Binder design against a LysM peptidoglycan-binding domain-containing protein from Halalkalibacter oceani

Target sequence: MLANEGTYFVYTVKINDTVFGIATMLRSTVDEIEQLNSLYPPFTDPELLYEGRQLIVPYSFTPQAQVLYFVQPGETLPSIAGSFGLDLQAVEALNPQLSDINKIVANQLLELPVQIEIVEEGDSLWRIAERRDLPVSALLHANANRHSFSGDVIYPGYALLLPRCLHKKMENPIGVKRKRQN

Starting binder sequence: GLSEADRRVLEGFIRRAEAVESEQDFYRVSIEMYEFLRERFGKSSLYREAHDYEERLNDIWERKFLNQ

Predicted complex (target, then binder):
């Protein structure tokens, strides 16, 4: 299910973070963070956050869905776009405040050209990718550093990053090959 | 350019960032400044002119937390 509203953070876990501390800092809730990141049995050890992994943290209501990323030390806009498998120009377009794509700073917030897919019962990565007209590889790439993420198994309630504007066009789909042929 | 009133609000965020004792409180100030910029300026050219304040926040973060 696509999230059509709300603000979500892509938060990189730091040493000594706890889910409670993150929820407090970002004005979220423990329950929502745990659900969106599969941070409870049988999915993960509920007492372990791994430094460097990414959590999806719901922040606040907004009428249009948006996803904000905390820049990490040493990152550049091209390296961020590359790490999520996103088109650099799409990232630039969402962040008009940047006059030089190489002069972003740590802890700056950037909007990412992604949507949030909430995994439903009976779904799979390849079914989601097909339904959203994306290569499975794009979905795997965008979520490669997510906490509790597995290329083989996803659980209901998990929030997946869906790249926007990079998925296949609808040109084939249906009508083009209707045997009209020839 | 930025109005004198807008500059005072942004300088307020800088003063709060200097006063924080934890990195988590620093992130809270940073988010509030981002929200102010987006609500006040949207994606206008004034938002671009306020970018220097994000660099100032990063300088504070580096002094207080990077070399812990």
């Amino acid at each position: 299910m696509l999230a059509n509203e709300g603000t979500y953070f892509v938060y990189t876990v730091k040493i000594n973070d706890t889910v409670f501390g993150i929820a407090t800092m970002l004005r979220s809730t423990v329950d929502e963070i745990e659900q969106l990141n599969s941070l409870y049995p049988p999915f993960t050890d509920p007492e372990l956050l791994y430094e460097g992994r990414q959590l999806i943290v719901p922040y606040s209501f907004t009428p249009q869905a948006q996803v904000l990323y905390f820049v990490q030390p040493g990152e550049t806009l091209p390296s961020i776009a590359g790490s999520f498998g996103l088109d650099l120009q799409a990232v630039e377009a969402l962040n008009p405040q940047l006059s030089d794509i190489n002069k972003i700073v740590a802890n700056q917030l950037l909007e990412l050209p992604v949507q949030i897919e909430i995994v439903e019962e009976g779904d799979s990565l390849w079914r989601i990718a097909e339904r959203r007209d994306l290569p499975v590889s794009a979905l795997l790439h965008a979520n490669a550093n997510r906490h509790s993420f597995s290329g083989d198994v996803i659980y209901p309630g998990y929030a997946l990053l869906l790249p926007r504007c990079l998925h296949k066009k609808m040109e084939n789909p249906i009508g083009v090959k209707r045997k009209r042929q020839n | 350019g930025l109005s004198e009133a807008d500059r005072r609000v942004l300088e307020g965020f800088i003063r709060r960032a200097e006063a924080v004792e934890s990195e988590q409180d620093f992130y809270r100030v940073s988010i509030e400044m981002y929200e102010f910029l987006r609500e006040r300026f949207g994606k206008s050219s004034l938002y671009r002119e306020a970018h220097d304040y994000e660099e100032r926040l990063n300088d504070i973060w580096e002094r207080k937390f990077l070399n812990q």

Nothing is measured in a lab: every structure is computed, and every effect is judged from a prediction of the interface.

Trial 1. Q: True or false: mutating the binder's Lys43 to Ala is predicted to improve on the starting design. A: False, it is predicted to bind far worse. Lys43, in a loop, rests against the target's Pro96, whereas the variant cannot be placed on the target with confidence. One lost contact is a thin explanation for so large a drop. The starting design remains the running best.

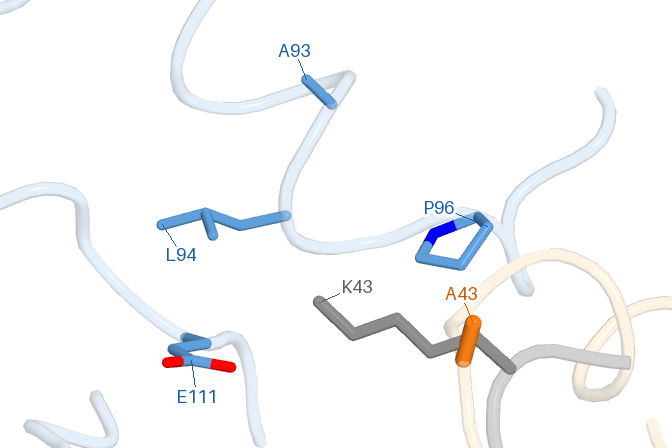
Lys43 to Ala, laid onto the starting pose near the target's Pro96 and Glu111, with the old side chain gray, the new one orange and target residues blue. In every panel, a dashed line is a polar contact in that particular model; the discussion ignores those that don't recur across predictions.

Trial 2. Q: Is a binder with Arg28 to His and Glu55 to Leu likely to gain or lose affinity? A: It is predicted to gain, and becomes the running best. In helix 2, Arg28 hydrogen-bonds to the backbone of the target's Thr24 but sits near the target's like-charged Arg27. His28 keeps that bond, adds one to the Met25 backbone and lies against Arg27. In helix 3, Glu55 only grazes the target's Lys103 and Val105, while Leu55 packs against both. Less repulsion and better nonpolar packing may each help, but this trial cannot separate them.

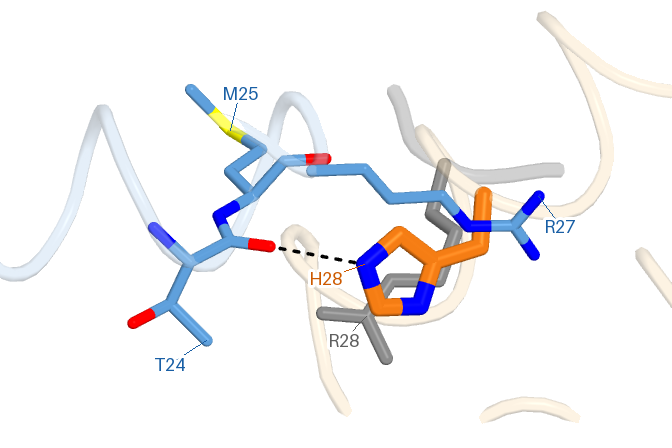
Arg28 to His beside the target's Thr24, Met25 and Arg27.

Trial 3. Q: Could you tell me whether His51 to Gly loses or gains affinity relative to the running best? A: Neither is predicted, and the mutation is not kept. In helix 3, His51 contacts the target's Gln97 and Leu98 and hydrogen-bonds to the Lys103 backbone; glycine merely brushes Gln97. New hydrogen bonds from the binder's Asp52 and Glu54, to the target's Ser99 and Gln108 respectively, may compensate.

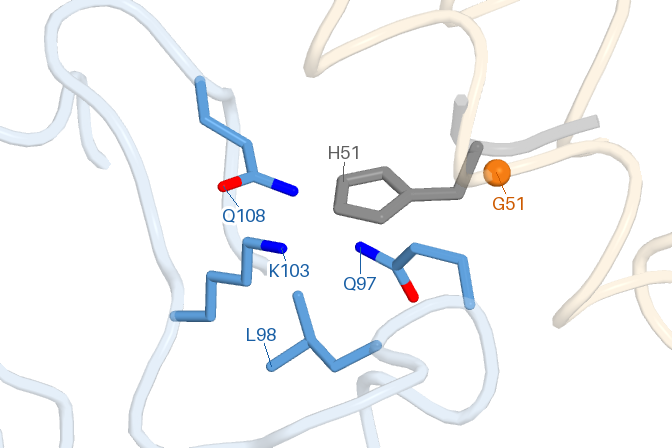
His51 to Gly near the target's Gln97, Leu98, Lys103 and Gln108.

Trial 4. Q: Does Glu54 to Val gain or lose affinity compared with the running best, and why? A: It gains predicted affinity and is carried forward. Glu54, in helix 3, skims the target's Gln97, Val105, Gln108 and Leu109, while valine settles against Gln108. A compact nonpolar group probably suits this spot better than a charge with no salt-bridge partner.

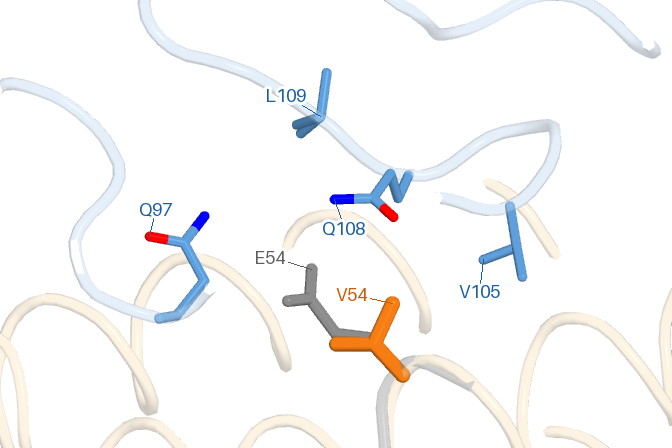
Glu54 to Val among the target's Gln97, Val105, Gln108 and Leu109.

Trial 5. Q: True or false: a binder with His28 to Arg and Asn58 to Thr would outperform the running best. A: False, it is predicted to underperform, and both mutations are dropped. Arg28 keeps the hydrogen bond to the target's Thr24 backbone but loses histidine's contacts with Met25 and Arg27. In helix 3, Thr58 preserves asparagine's packing on the target's Val105 and its bond to the Ala106 backbone. Position 28 is thus the likelier cause, though it is not tested alone.

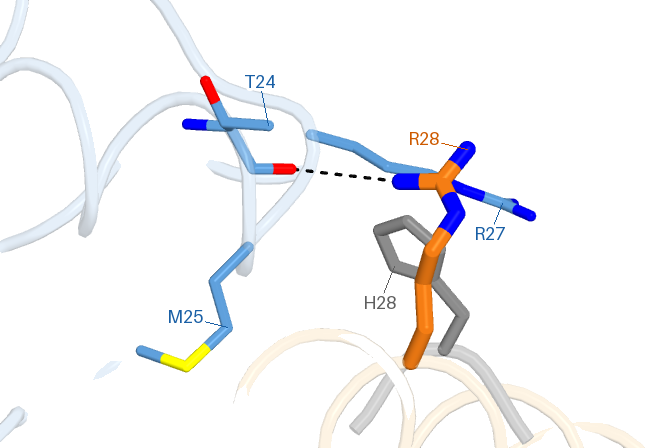
His28 to Arg beside the target's Thr24, Met25 and Arg27.

Trial 6. Q: Is affinity likely to rise or fall with Gln24 to Val and Glu32 to Asp, both in the binder's helix 2? A: It is predicted to rise, and both join the running best. Gln24 touches the target's Thr24 and Met25, valine only Met25. Asp32 retains glutamate's salt bridge to the target's Arg27. The binder's Ile31 also gains contact with the target's Leu26, and its Arg38 bonds to the target's Gln66. Shorter side chains may let the helix seat better, but neither mutation can take sole credit.

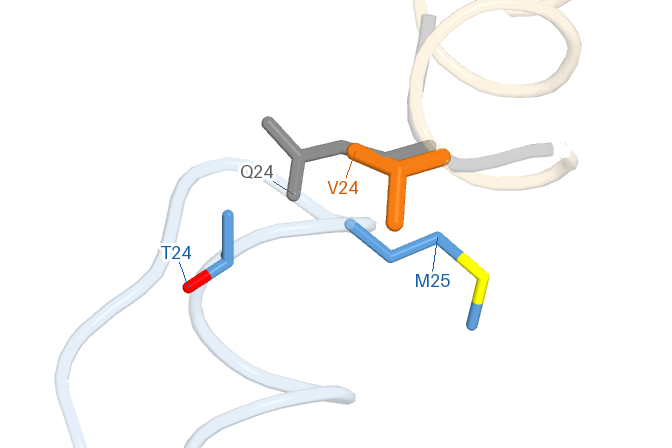
Gln24 to Val beside the target's Thr24 and Met25.

Trial 7. Q: Could you say whether Lys43 to Gly loses or gains affinity? A: The prediction is about even, so lysine stays. Neither residue holds a steady contact with the target from this loop. The lysine side chain therefore seems dispensable in this design, and the result with alanine in the starting design remains unexplained.

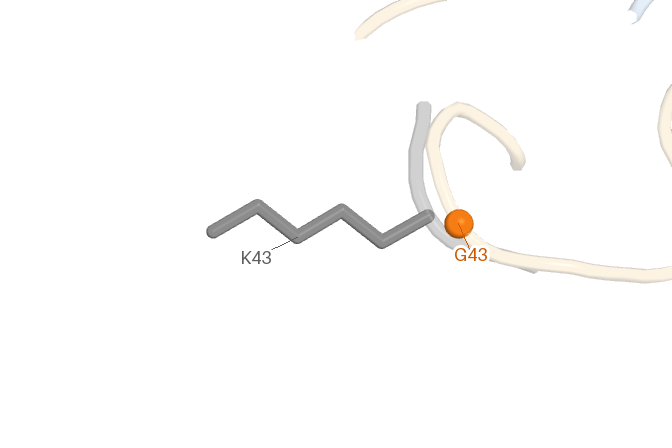
Lys43 to Gly, with no target residue close enough to be drawn.

Trial 8. Q: What does His51 to Phe do to affinity for the target? A: It lowers predicted affinity and is set aside. Histidine lies against the target's Gln97 and Leu98, while phenylalanine contacts Gln97 and Gln108. Since glycine is tolerated, losing Leu98 is unlikely to be the whole reason. A larger, nonpolar ring may fit poorly between the polar glutamines.

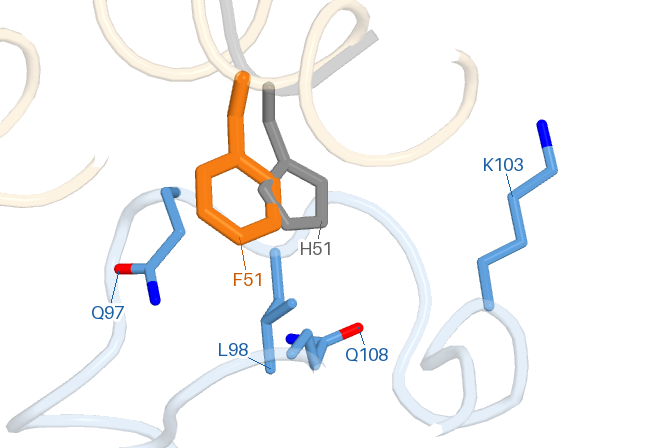
His51 to Phe near the target's Gln97, Leu98 and Gln108.

Trial 9. Q: True or false: a binder with Val24 to Tyr and Trp61 to Thr would beat the running best. A: False, it is predicted to fall far behind, and neither mutation is kept. Tyr24 retains valine's contact with the target's Met25 and also reaches Gly21. In helix 3, Trp61 rests on the target's Asn107, which threonine hardly reaches. The binder's Arg38 and Asn58 also lose hydrogen bonds. Removing the large ring is a plausible cause, but this pair cannot establish it.

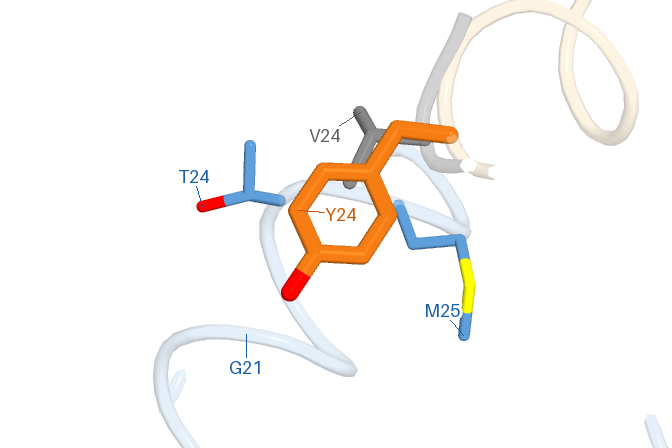
Val24 to Tyr near the target's Gly21, Thr24 and Met25.

Trial 10. Q: Is Leu55 to Asn likely to gain or lose affinity? A: It is expected to lose, so leucine stays. Leucine packs against the target's Val105, whereas asparagine makes only glancing contact, and the binder's His51 slips off the target's Leu98. Like the original glutamate, polar asparagine appears a poor partner for valine's methyl groups.

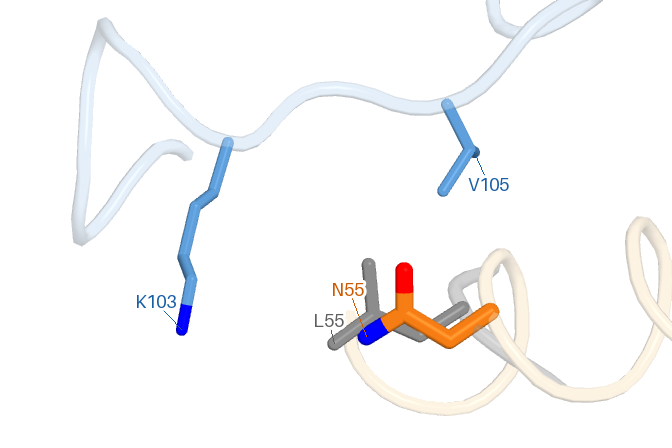
Leu55 to Asn beside the target's Lys103 and Val105.

Trial 11. Q: Could you tell me whether Tyr47 to Thr weakens or strengthens binding? A: It greatly weakens predicted binding and is discarded. Tyr47, in helix 3, lies against the target's Gln97, while threonine makes no lasting contact. The binder's Arg48 also loses Gln97, although its Leu46 moves in. The ring's reach and broad face probably help seat this part of the helix.

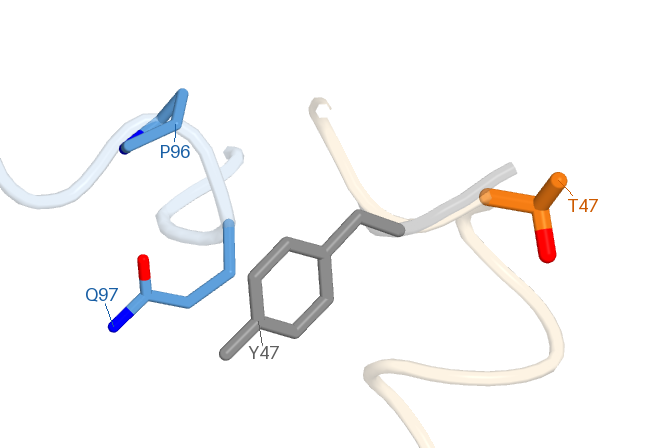
Tyr47 to Thr beside the target's Pro96 and Gln97.

Trial 12. Q: Does Trp61 to His gain or lose affinity compared with the running best? A: It loses predicted affinity, so tryptophan stays. Histidine still packs against the target's Asn107 and even adds a hydrogen bond to it, while the binder's Arg38 loses its bond to the target's Gln66. The new bond apparently cannot replace tryptophan's larger surface.

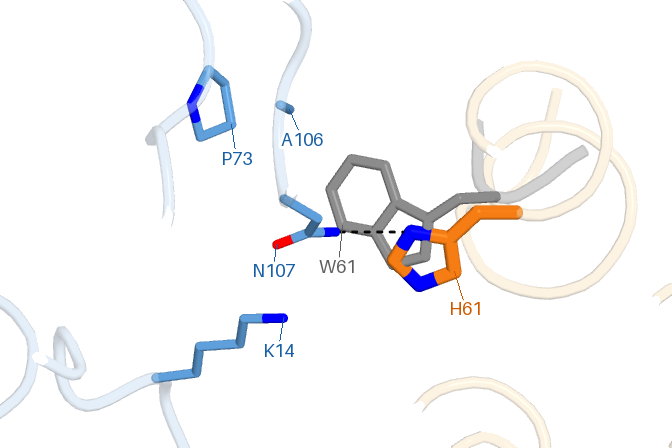
Trp61 to His near the target's Lys14, Pro73, Ala106 and Asn107.

Trial 13. Q: True or false: a binder with Phe26 to Glu and Ile31 to Met, both in helix 2, would outperform the running best. A: False, it is predicted to do far worse, and both are dropped. Phe26 only grazes the target's Asn107, and glutamate has no steady contact. Met31 keeps isoleucine's contacts with the target's Phe9, Leu26 and Tyr59 and adds Arg27, which the binder's like-charged Arg16 now approaches. These changes explain little. Phe26 may support the binder's own fold, or flexible methionine may fit less snugly.

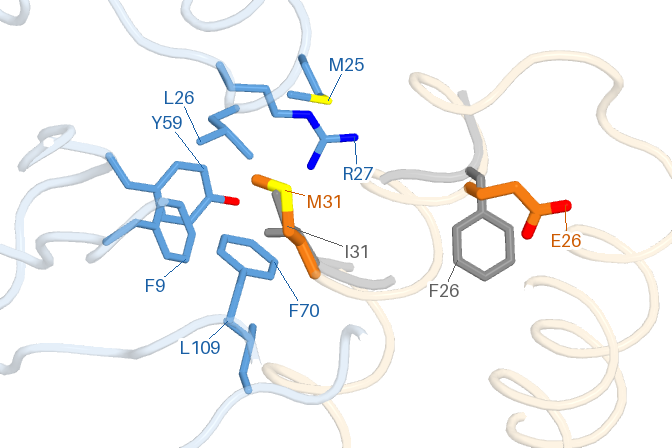
Ile31 to Met and Phe26 to Glu, with target residues including Phe9, Leu26, Arg27 and Tyr59.

Trial 14. Q: Is a binder with Arg48 to His and His51 to Phe likely to gain or lose affinity? A: It is predicted to lose a great deal, and neither mutation is kept. In helix 3, His48 reproduces arginine's hydrogen bond to the target's Pro96 backbone and its packing on Gln97 and Ser99. Phe51 again trades the target's Leu98 for Gln108. The drop exceeds that with Phe51 alone, suggesting that His48 adds a cost the contacts do not reveal.

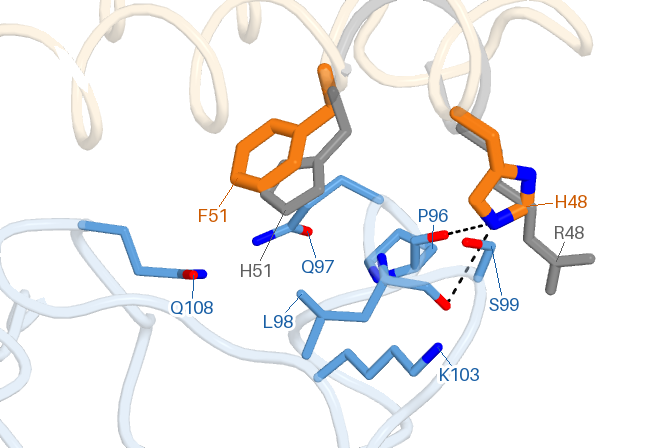
Arg48 to His and His51 to Phe along the target's Pro96, Gln97, Leu98 and Ser99.

Trial 15. Q: Could you say whether Asn58 to Ile loses or gains affinity? A: It loses in the prediction, so asparagine stays. Isoleucine keeps contact with the target's Val105 and adds Gln108, but its side chain cannot hydrogen-bond to the Ala106 backbone. The binder's Leu55 also leaves Val105, and its His28 loses the bond to the target's Met25. Position 58 seems to need a polar group.

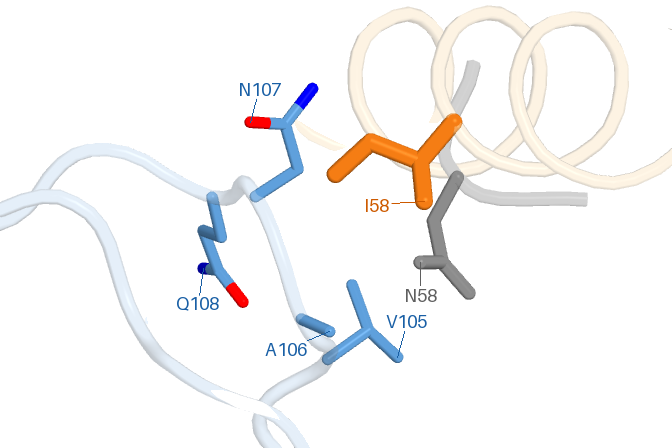
Asn58 to Ile beside the target's Val105, Ala106 and Gln108.

Trial 16. Q: How do His28 to Glu and Tyr47 to Pro together affect affinity? A: They cut predicted affinity sharply and are discarded. Glu28 loses histidine's bonds to the target's Thr24 and Met25 backbones and scarcely meets Arg27, despite the opposite charge. Pro47 gives up tyrosine's contact with the target's Gln97 and may disturb helix 3, where Arg48 loses its packing too. Either mutation could be responsible.

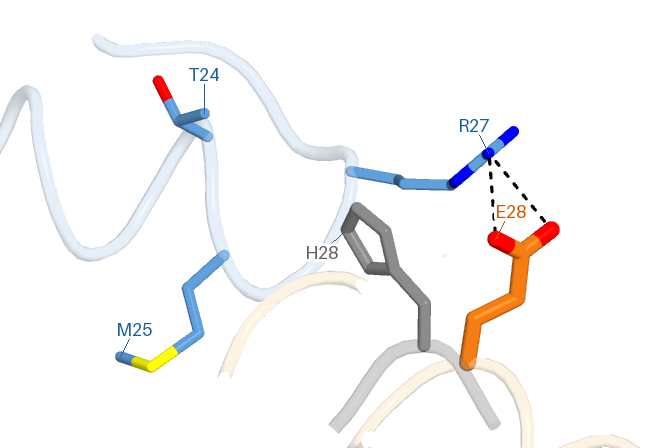
His28 to Glu beside the target's Thr24, Met25 and Arg27.

Trial 17. Q: True or false: Trp61 to Thr alone would outperform the running best. A: False, it is predicted to bind far worse, and tryptophan stays. Threonine does contact the target's Asn107 here, but with a much smaller surface, and the binder's His28 loses its bond to the target's Met25. This mutation could by itself account for trial 9. Tryptophan, histidine and threonine rank in order of size, suggesting that bulk matters here.

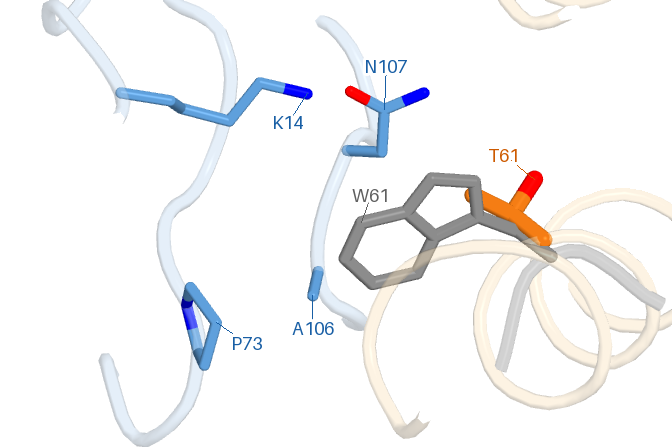
Trp61 to Thr near the target's Lys14, Pro73, Ala106 and Asn107.

Trial 18. Q: Is Glu35 to Phe likely to gain or lose affinity? A: It is predicted to gain, and becomes the running best. Glu35, in helix 2, touches and hydrogen-bonds to the target's Tyr59. Phenylalanine gives up the bond but packs against both Tyr59 and Leu68. Covering this nonpolar strand surface probably outweighs that loss and the loss of the bond between the binder's Arg38 and the target's Gln66.

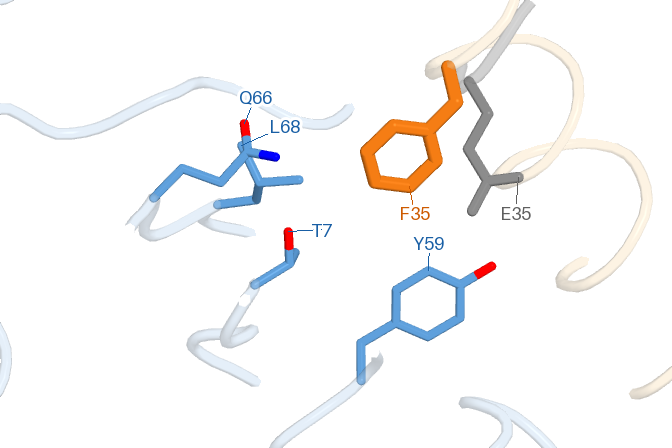
Glu35 to Phe among the target's Thr7, Tyr59, Gln66 and Leu68.

The overall best design carries Gln24 to Val, Arg28 to His, Glu32 to Asp, Glu35 to Phe, Glu54 to Val and Glu55 to Leu. It is predicted to bind far better than the starting design, with a confidently modelled interface.

Final binder sequence: GLSEADRRVLEGFIRRAEAVESEVDFYHVSIDMYFFLRERFGKSSLYREAHDYVLRLNDIWERKFLNQ

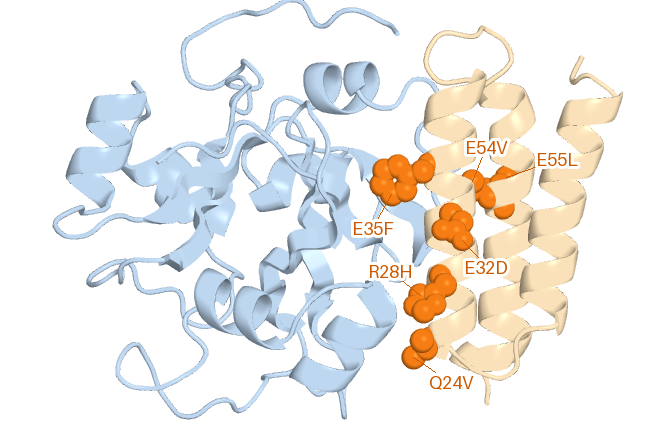
The final complex, with the target pale blue, the binder pale orange and side chains that differ from the start as orange spheres.

On the binder's helix 2, the predictions favor nonpolar side chains: Ile31, Tyr34 and Phe35 cover the target's Phe9, Leu26, Tyr59, Leu68 and Leu109, while Val24 and Tyr27 meet its Met25. Polar contacts flank them, with the binder's His28 bonding to the target's backbone, and its Asp32 and Arg38 pairing with the target's Arg27 and Glu111 respectively. Of these, only Phe35 is shown to help on its own.

On helix 3, they favor large aromatic rings at positions 47 and 61, against the target's Gln97 and Asn107. They also favor leucine at 55 against the target's Val105, a hydrogen-bonding side chain at 58 for its Ala106 backbone, probably arginine at 48, and valine over glutamate at 54, although Val54 has no firm contact in the final model.

The predictions argue against shrinking Tyr47 or Trp61, placing a polar residue at 55, or putting phenylalanine at 51 or isoleucine at 58. Arginine or glutamate at 28, and Glu26 with Met31, also look unfavorable, though that evidence comes only from paired mutations.